# Mutating an antibody Fv against an archaeal BlaI/MecI/CopY family regulator

The target, an archaeal BlaI/MecI/CopY family transcriptional regulator: MDYRRLEGDEAVDHILQVLREAGRPLTTKEVQEETEKRRVQCPDSTVVFLNRLRRKGVIEGERSRERRGWVWWVQP

The starting Fv, numbered sequentially along each chain: VH: EVQLVESGAEVKKPGSSVKVSCKASGYTFRYLHTHWVRQAPGQGLEWMGGIYAYFGTPYYAQKFQGRVTITADESTSTAYMELSSLRSEDTAVYYCARMATGGQNAFGVWGQGTTVTVSS VL: QSALTQPASVSGSLGQSVTISCTGTSSDIGGFNRVSWYQQHPGKAPNLMIYETTRRSGVSNRFSGSKSGNTASLTISGLQAEDEADYYCSSRANPYTYVFGGGTKLTVL

Computed backbone of the complex, before any changes:
Amino acid sequence: MDYRRLEGDEAVDHILQVLREAGRPLTTKEVQEETEKRRVQCPDSTVVFLNRLRRKGVIEGERSRERRGWVWWVQP
Amino acid sequence: EVQLVESGAEVKKPGSSVKVSCKASGYTFRYLHTHWVRQAPGQGLEWMGGIYAYFGTPYYAQKFQGRVTITADESTSTAYMELSSLRSEDTAVYYCARMATGGQNAFGVWGQGTTVTVSS
Amino acid sequence: QSALTQPASVSGSLGQSVTISCTGTSSDIGGFNRVSWYQQHPGKAPNLMIYETTRRSGVSNRFSGSKSGNTASLTISGLQAEDEADYYCSSRANPYTYVFGGGTKLTVL
């Protein structure tokens, strides 16, 4: 089953809500899992879309050796 | 074109308050943090705080906690910084700034600066 | 929070190179690639030149940034008269705060 692909501001709002509700840094996989729980998908692959938002300054993200990949968050 | 335009210069007496505005244009204001940085005459840059308009949550440098209030109005794409209990050492140019594209911790767009003079 | 230390002034002759240092702690510089550099001419707002070690689009390749241990460096080669300005480094001191170095006045001789 293909989940509906989010676009535009709806996709941005989805990511912001996921990260705000988490209250802690999430890995790309954790963001993917939250996205799948809502039966939607990101405009691109999750990591590509999250990096686009990070480069625009919309969200925070950083490579983490402990988590073996990217972790993502929003400031309070 | 991306711009931050600040309100005009202010002359204030000690003990009063000043409120500086920063109007954003050319981008989606609520999705990007707006920061405030000041510079006293002949001195360096000093970060004061910021706000993320989407959540409406401000954050402050410890030095200014309790004296500064930062707000945002999404309908006008305008951030505000209010500094209370002014002293002569608060005389400075007050800048607003937005994060750069491609950088999480860099201020890529700056307002023109607002001169606040605190004198008796 | 941690302070970033810059020399108060540096100088160089036209055509030469200068390096401006910015020293902090591992939480400011050594553990994260979060340093940025700003140029400020008198009476003007700061202008972002380098984010981490990457030049901002449109910035001359005479400007370069590097990091070693807890020290970030801005190098300006081929000095020109318009390079005479104040230079600030900045980093994220912790998740919720930002800090600037004290600034360095560059004089072009």
């Amino acid at each position: 089953m293909d989940y509906r692909r989010l676009e535009g501001d709806e996709a941005v709002d989805h990511i912001l809500q996921v990260l705000r509700e988490a209250g802690r840094p999430l890995t790309t996989k954790e963001v993917q899992e939250e996205t799948e729980k809502r039966r939607v998908q990101c405009p691109d692959s999750t990591v590509v879309f999250l990096n686009r938002l990070r480069r625009k300054g919309v969200i925070e993200g950083e490579r983490s050796r402990e988590r073996r990949g990217w972790v993502w968050w929003v400031q309070p | 074109e991306v711009q931050l335009v600040e309100s005009g210069a202010e002359v204030k007496k000690p003990g009063s308050s000043v409120k500086v505005s920063c109007k954003a244009s050319g981008y989606t204001f609520r999705y990007l943090h707006t920061h405030w940085v000041r510079q006293a005459p002949g001195q360096g840059l000093e970060w004061m705080g910021g706000i993320y308009a989407y959540f409406g949550t401000p954050y402050y440098a410890q030095k200014f906690q309790g004296r500064v209030t930062i707000t945002a109005d999404e309908s006008t794409s305008t951030a505000y910084m209010e500094l209370s209990s002014l002293r002569s050492e608060d005389t400075a140019v007050y800048y607003c700034a937005r994060m750069a594209t491609g950088g999480q911790n860099a201020f890529g767009v700056w307002g023109q600066g607002t001169t606040v003079t605190v004198s008796s | 929070q941690s302070a970033l230390t810059q020399p108060a002034s540096v100088s160089g002759s036209l055509g030469q190179s200068v390096t401006i240092s910015c020293t902090g702690t591992s939480s400011d510089i050594g553990g994260f690639n979060r340093v940025s550099w700003y140029q400020q001419h008198p009476g003007k707002a700061p202008n972002l030149m380098i984010y981490e070690t990457t030049r901002r689009s449109g910035v001359s390749n005479r400007f370069s940034g590097s990091k070693s241990g807890n020290t970030a460096s801005l190098t300006i080669s081929g000095l020109q008269a318009e390079d005479e300005a104040d230079y600030y480094c900045s980093s994220r001191a912790n998740p919720y705060t930002y800090v600037f170095g004290g600034g360095t006045k560059l004089t072009v001789l």

All structures and binding outcomes here were predicted from modeled complexes, and none was measured.

## Round 1: light-chain P95K

Light-chain P95K replaced a CDR-L3 proline whose backbone hydrogen-bonded to target Q75. The binder's predicted hold on the target was about unchanged, and the mutation was not kept. The lysine only grazed Q75. Elsewhere, light-chain R34 lost its salt bridge to target E62, while heavy-chain Y31 gained a hydrogen bond to the target D9 backbone, perhaps compensating.

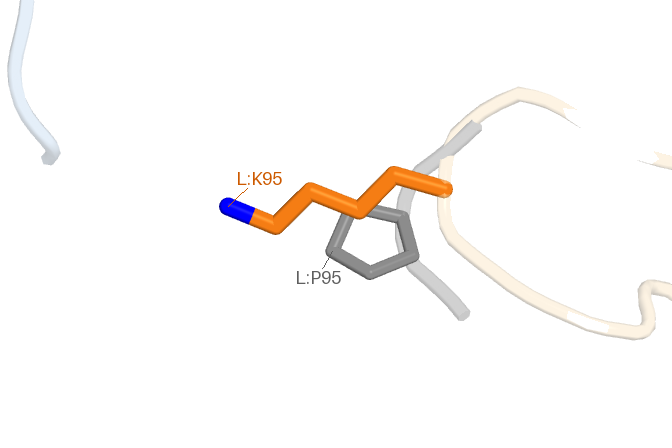
Light-chain P95K, with the old side chain gray and the new one orange; target residues, blue in other close-ups, were too distant to draw. Only one of the repeated predictions is pictured each time, with dashes for its possible hydrogen bonds; the text follows the consensus of the predictions, so the two can differ.

## Round 2: heavy-chain Y54M

In CDR-H2, heavy-chain Y54 hydrogen-bonded to target D13 and Q17 and rested against D13 and L16. With Y54M engineered in, the Fv was predicted to be a far looser partner than the starting design. No reliable complex emerged, so a poor fit of flexible methionine to this helix was only a guess.

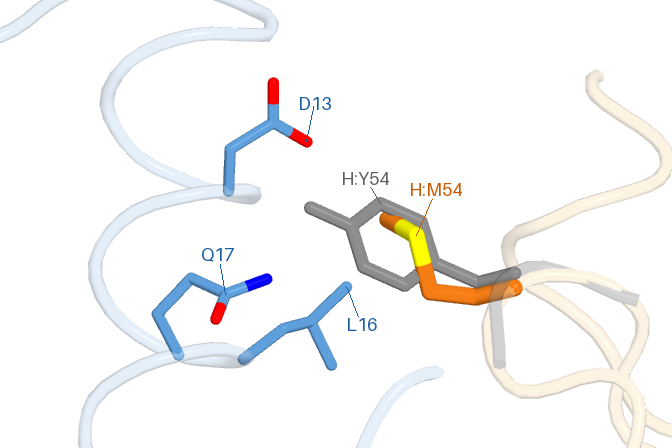
Heavy-chain Y54M laid onto the earlier design's pose, beside target D13, L16 and Q17.

## Round 3: heavy-chain Y31H/Y59H

Heavy-chain Y31, in CDR-H1, lay against target D9, V12, L16 and V58 and hydrogen-bonded to D13, while heavy-chain Y59, in CDR-H2, brushed target Q75. Carrying Y31H/Y59H, the binder formed a far weaker predicted interaction than the starting design and could not be placed confidently. Histidine may have been too small and polar for the patch under Y31, but the two effects could not be separated.

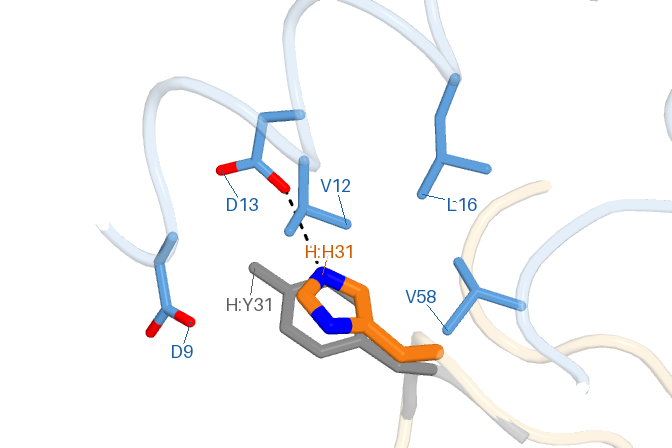
Heavy-chain Y31H with target D9, V12, D13, L16 and V58.

## Round 4: heavy-chain M99R

Heavy-chain M99, in CDR-H3, had no consistent contact with the target. The sequence containing M99R was predicted to bind more tightly and became the best design so far. The arginine formed a salt bridge with target E60, on a strand. Heavy-chain Y59 also settled against target Q75, and light-chain P95 and Y96 against target W73. Giving an acidic residue a long, positively charged partner probably drove the gain.

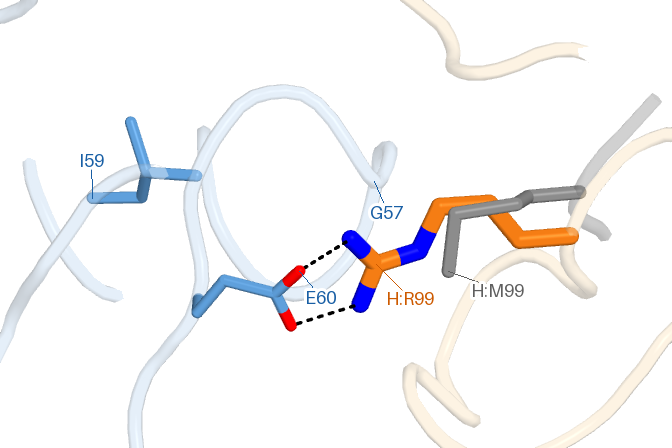
Heavy-chain M99R with target G57, I59 and E60.

## Round 5: heavy-chain H33A

Heavy-chain H33A removed a CDR-H1 ring that leaned on target Q75. For this binder, the mutation helped predicted binding, and it was carried forward with M99R. Alanine made no lasting target contact, but light-chain R92 gained a salt bridge to target E62. The smaller side chain may have relieved crowding, though the contacts did not establish that.

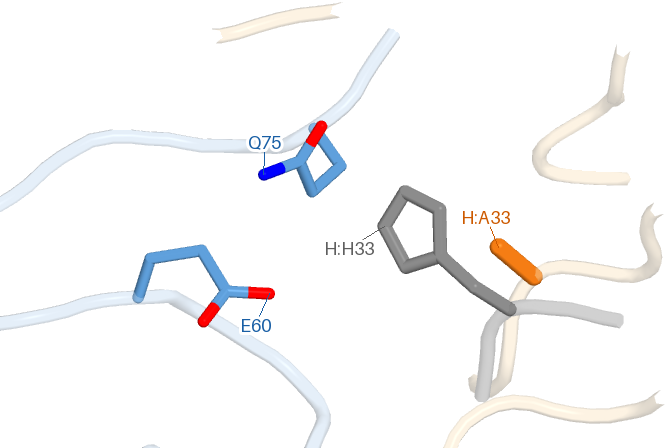
Heavy-chain H33A with target E60 and Q75.

## Round 6: heavy-chain F55R

Heavy-chain F55, in CDR-H2, nestled among target L16, R20 and V74. With F55R, the modeled hold loosened sharply relative to the best design so far, and no trustworthy binding arrangement remained. Arginine likely gave up hydrophobic packing against L16 and V74 while bringing a positive charge close to that of R20.

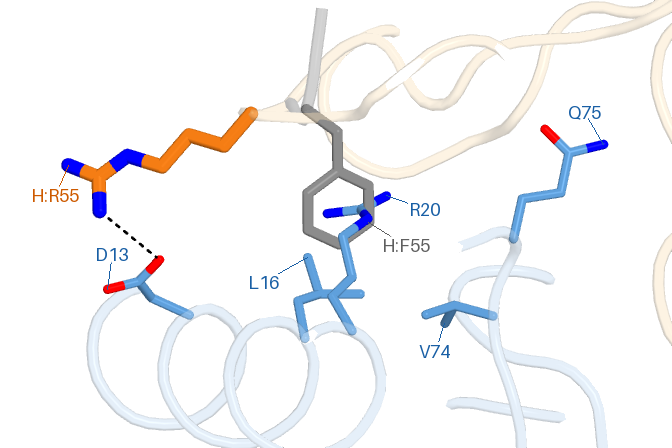
Heavy-chain F55R with target D13, L16, R20, V74 and Q75.

## Round 7: heavy-chain R99Q

Heavy-chain R99 touched target G57 and formed a salt bridge with E60. Once R99Q was introduced, the target was predicted to find the Fv a much looser partner. The complex was too uncertain to read contacts from. Glutamine, being shorter and neutral, could not supply the salt bridge, which supported the charge-pairing explanation for round 4.

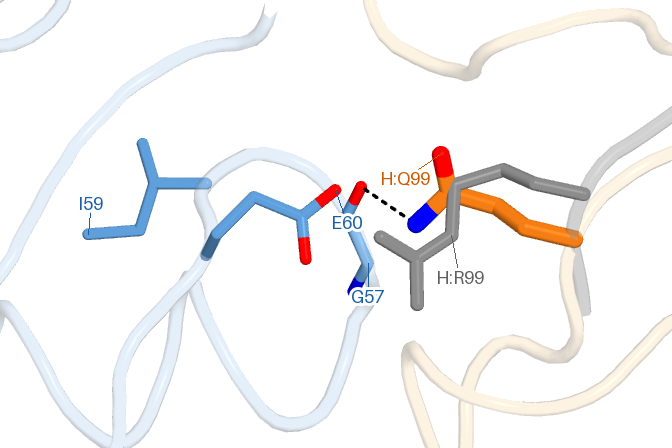
Heavy-chain R99Q with target G57, I59 and E60.

## Round 8: heavy-chain Y31F

Heavy-chain Y31F removed the hydroxyl from the tyrosine that hydrogen-bonded to target D13 and covered D9, V12, L16 and V58. Carrying it, the binder formed a weaker computed interaction than the best design so far. Phenylalanine kept V12, L16 and V58 but lost both aspartates, and light-chain R92 lost target E62. The position appeared to need a polar tip as well as a ring.

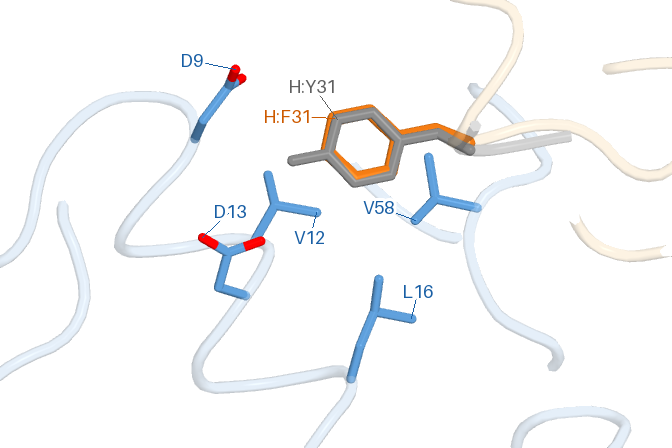
Heavy-chain Y31F with target D9, V12, D13, L16 and V58.

## Round 9: heavy-chain L32F

Heavy-chain L32, in CDR-H1, sat against G57 in a target loop. The sequence containing L32F was predicted to bind far more loosely. Phenylalanine touched target K56 as well as G57, heavy-chain Y31 gained a hydrogen bond to target D9, and heavy-chain Y52 reached target Q75, while light-chain R92 lost target E62. These contacts did not explain so large a drop; a bulky, nonpolar ring may have suited the loop's backbone poorly.

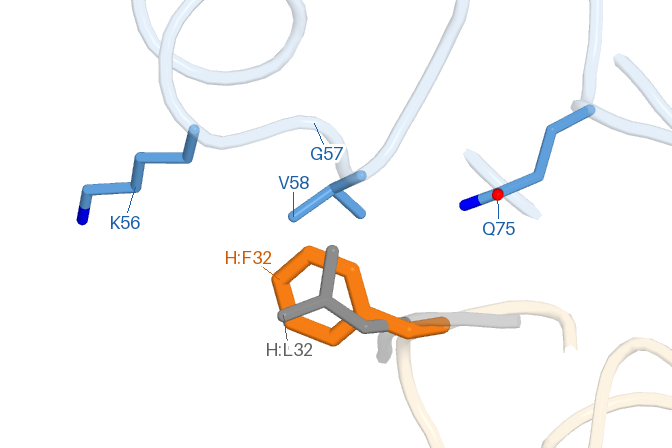
Heavy-chain L32F with target K56, G57, V58 and Q75.

## Round 10: heavy-chain Y54H

Heavy-chain Y54H replaced the tyrosine that lay on target D13 and L16 and hydrogen-bonded to Q17. For this binder, it greatly hindered predicted binding. Histidine still touched D13 and L16 but missed Q17, while heavy-chain F55 lost target V74 and light-chain Y96 lost target P76. A more polar ring beside L16 may have unsettled the neighboring hydrophobic packing.

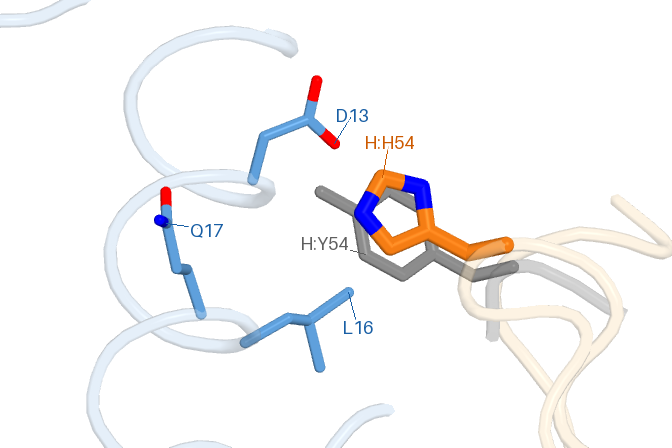
Heavy-chain Y54H with target D13, L16 and Q17.

## Round 11: heavy-chain G102Q

Heavy-chain G102, in CDR-H3, shared a backbone-to-backbone hydrogen bond with target R55. With G102Q, the predicted hold loosened. Glutamine scarcely reached R55, and light-chain R92 lost target E62, although heavy-chain Y31, A33 and Y52 picked up contacts with target Q75. Glycine's backbone freedom and lack of a side chain probably let the loop approach the end of the target helix.

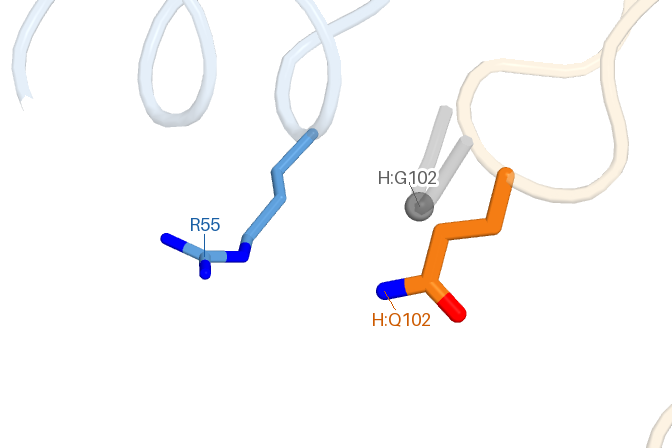
Heavy-chain G102Q with target R55.

## Round 12: heavy-chain T57Y/light-chain Y96F

Heavy-chain T57, in CDR-H2, hydrogen-bonded to target R20, and light-chain Y96, in CDR-L3, rested on target Q75 and P76. With T57Y/Y96F built in, the Fv was a looser predicted partner than the best design so far.

The new tyrosine lay against R20 without the hydrogen bond, and the phenylalanine kept only P76. Heavy-chain Q104 gained contacts with target E60 and the G61 backbone, while light-chain R92 lost target E62. Either mutation could have caused the decline.

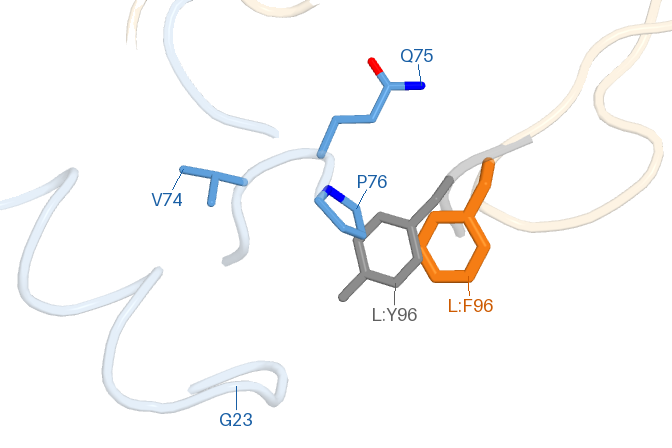
Light-chain Y96F with target G23, V74, Q75 and P76.

## Round 13: heavy-chain T57F

Heavy-chain T57F changed only the threonine that hydrogen-bonded to target R20. Carrying it, the binder formed a weaker modeled interaction than the best design so far. Phenylalanine leaned on R20, and the shifts at heavy-chain Q104 and light-chain R92 recurred. Both aromatic replacements had traded a hydrogen bond for packing, suggesting that R20 was better served by a small hydroxyl-bearing residue here.

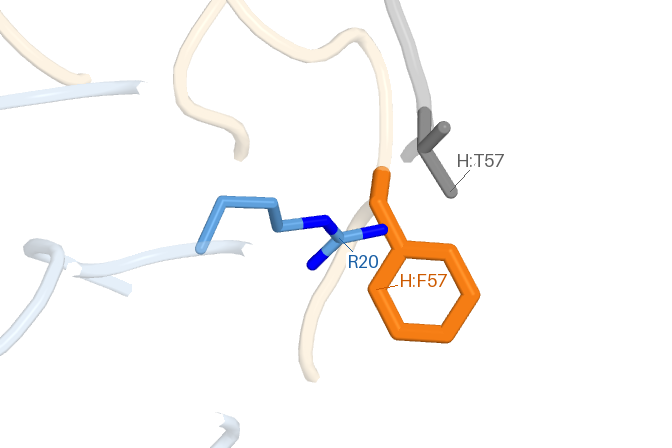
Heavy-chain T57F with target R20.

## Round 14: heavy-chain L32H/Y54L

Heavy-chain L32 touched target G57, while heavy-chain Y54 covered target D13 and L16 and hydrogen-bonded to Q17. The sequence containing L32H/Y54L was predicted to bind far more tightly and became the best design so far.

Histidine hydrogen-bonded to the target K56 backbone and lay against G57 and V58. Leucine kept D13 and L16 while giving up Q17. Nearby, heavy-chain R30 gained a salt bridge to target D13, heavy-chain Y31 a hydrogen bond to target D9, and heavy-chain Y52 a contact with target V74. The bridge from light-chain R92 to target E62 disappeared here too, so it was apparently dispensable.

Histidine plausibly offered the loop a polar partner that leucine and phenylalanine could not. At position 54, branched, nonpolar leucine may have fitted better than methionine or histidine. Neither mutation was tried alone, so the credit belonged to the pair.

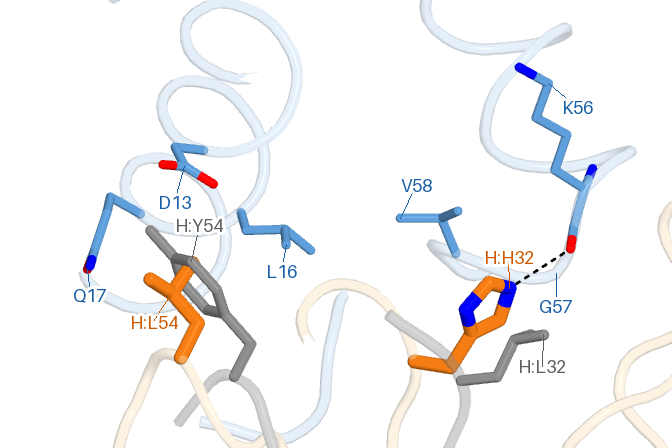
Heavy-chain L32H/Y54L with target D13, L16, Q17, K56, G57 and V58.

## Round 15: heavy-chain R30N

Heavy-chain R30N replaced the CDR-H1 arginine now paired with target D13. For this binder, the mutation hindered predicted binding. Asparagine found no stable target contact, and heavy-chain Y52 slipped off target L16. The replacement presumably lacked both the reach and the charge to engage the aspartate.

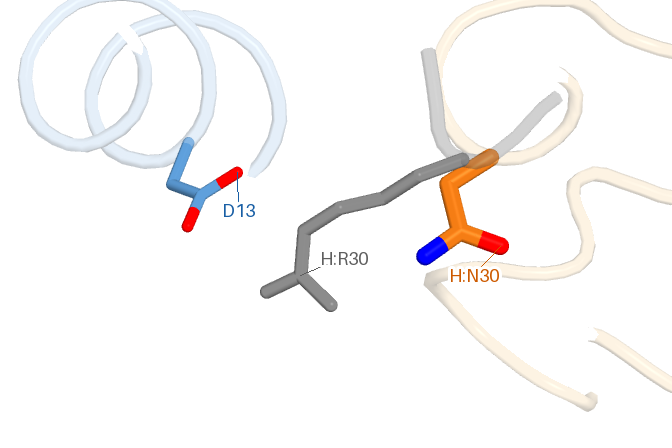
Heavy-chain R30N with target D13.

## Round 16: heavy-chain R30H/G102D

Heavy-chain R30 formed the salt bridge to target D13, and heavy-chain G102 the backbone hydrogen bond to target R55. With R30H/G102D, the computed hold loosened greatly. Both new residues only skimmed those partners. Heavy-chain H32, L54 and F55 lost contacts with target K56, D13 and P76, respectively, although heavy-chain N105 gained a hydrogen bond to target E60. Earlier mutations at each position had hurt, so both may have contributed.

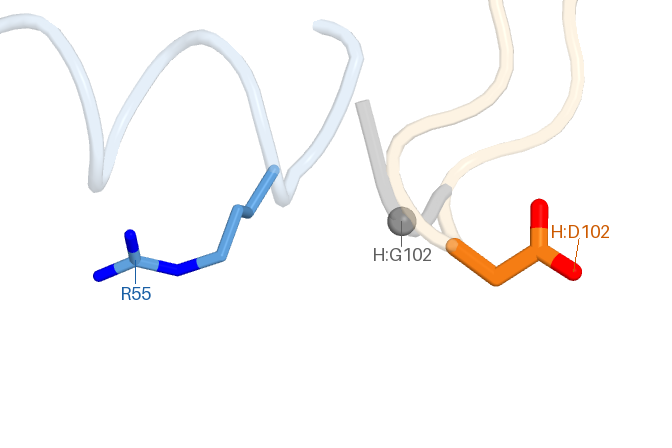
Heavy-chain G102D with target R55.

## Round 17: heavy-chain G103Y

Heavy-chain G103, in CDR-H3, hydrogen-bonded through its backbone to target R54. Engineering in G103Y made the Fv a far looser predicted partner than the best design so far. Its position on the target was uncertain, but a large ring could have obstructed the close approach that glycine allowed.

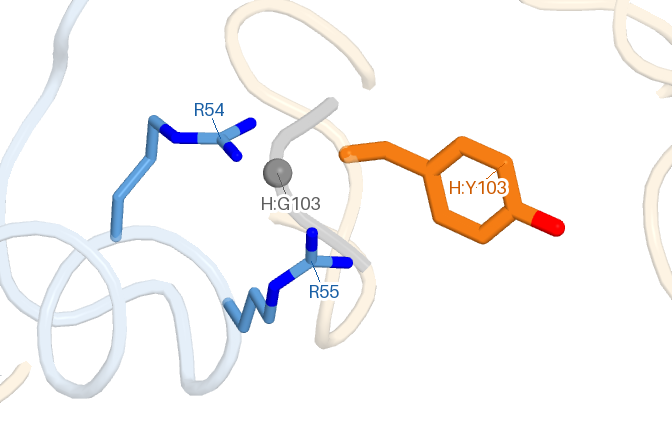
Heavy-chain G103Y laid onto the earlier design's pose, beside target R54 and R55.

## Round 18: light-chain R92S

Light-chain R92, in CDR-L3, formed a salt bridge with target E60. Carrying R92S, the binder had a far weaker predicted interaction than the best design so far, with no dependable model of the complex. Short, neutral serine could not replace that bridge, suggesting that heavy-chain R99 alone was not enough for this acidic strand.

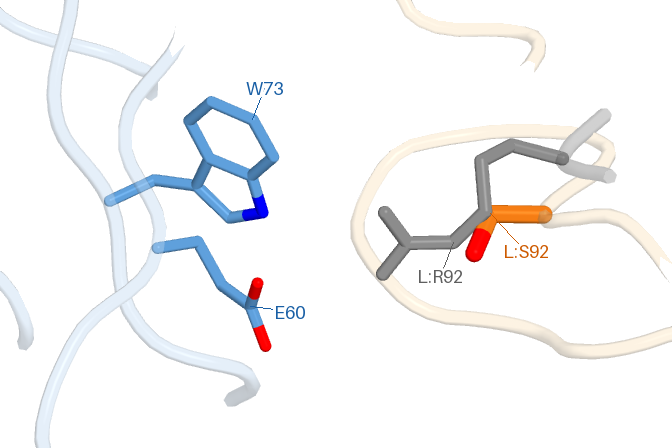
Light-chain R92S with target E60 and W73.

## The best design and what the target wanted

The best design overall came from round 14. It carried heavy-chain L32H/H33A/Y54L/M99R and was predicted to bind far better than the start, with a confidently modeled interface.

Its sequence: VH: EVQLVESGAEVKKPGSSVKVSCKASGYTFRYHATHWVRQAPGQGLEWMGGIYALFGTPYYAQKFQGRVTITADESTSTAYMELSSLRSEDTAVYYCARRATGGQNAFGVWGQGTTVTVSS VL: QSALTQPASVSGSLGQSVTISCTGTSSDIGGFNRVSWYQQHPGKAPNLMIYETTRRSGVSNRFSGSKSGNTASLTISGLQAEDEADYYCSSRANPYTYVFGGGTKLTVL

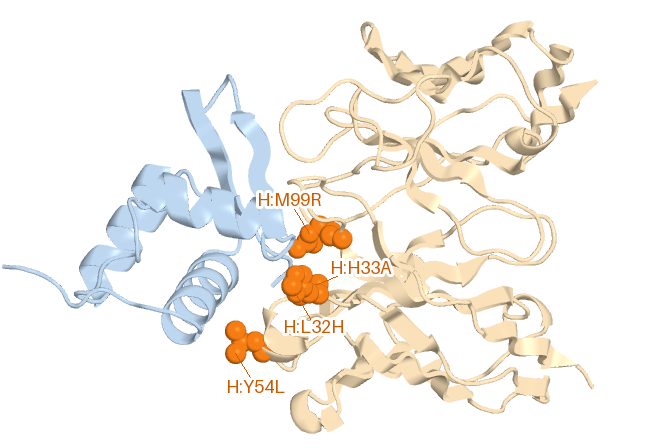
The whole final complex, with the target pale blue, the binder pale orange and side chains that differ from the start as orange spheres.

The predictions favored long, positive side chains facing the target's acidic residues: heavy-chain R99 and light-chain R92 at target E60, and heavy-chain R30 at target D13. Over the patch formed by target V12, L16, V58 and V74, they favored aromatic or branched hydrophobic residues, namely heavy-chain Y31 with its hydroxyl, Y52, L54 and F55. Light-chain P95 and Y96 covered the target's tail from W73 to P76, although the proline tolerated lysine in the starting design.

Compact polar residues suited the edges of the patch, with heavy-chain T57 at target R20 and heavy-chain H32, tested only alongside L54, at the target K56 backbone. Heavy-chain G102 and G103 were best left as glycines, making backbone hydrogen bonds to target R55 and R54.

The predictions disfavored replacing those arginines with shorter, neutral residues. On the heavy chain, they also argued against phenylalanine at 31 or 32, methionine or histidine at 54, arginine at 55, aromatic rings at 57, and added bulk at 102 or 103.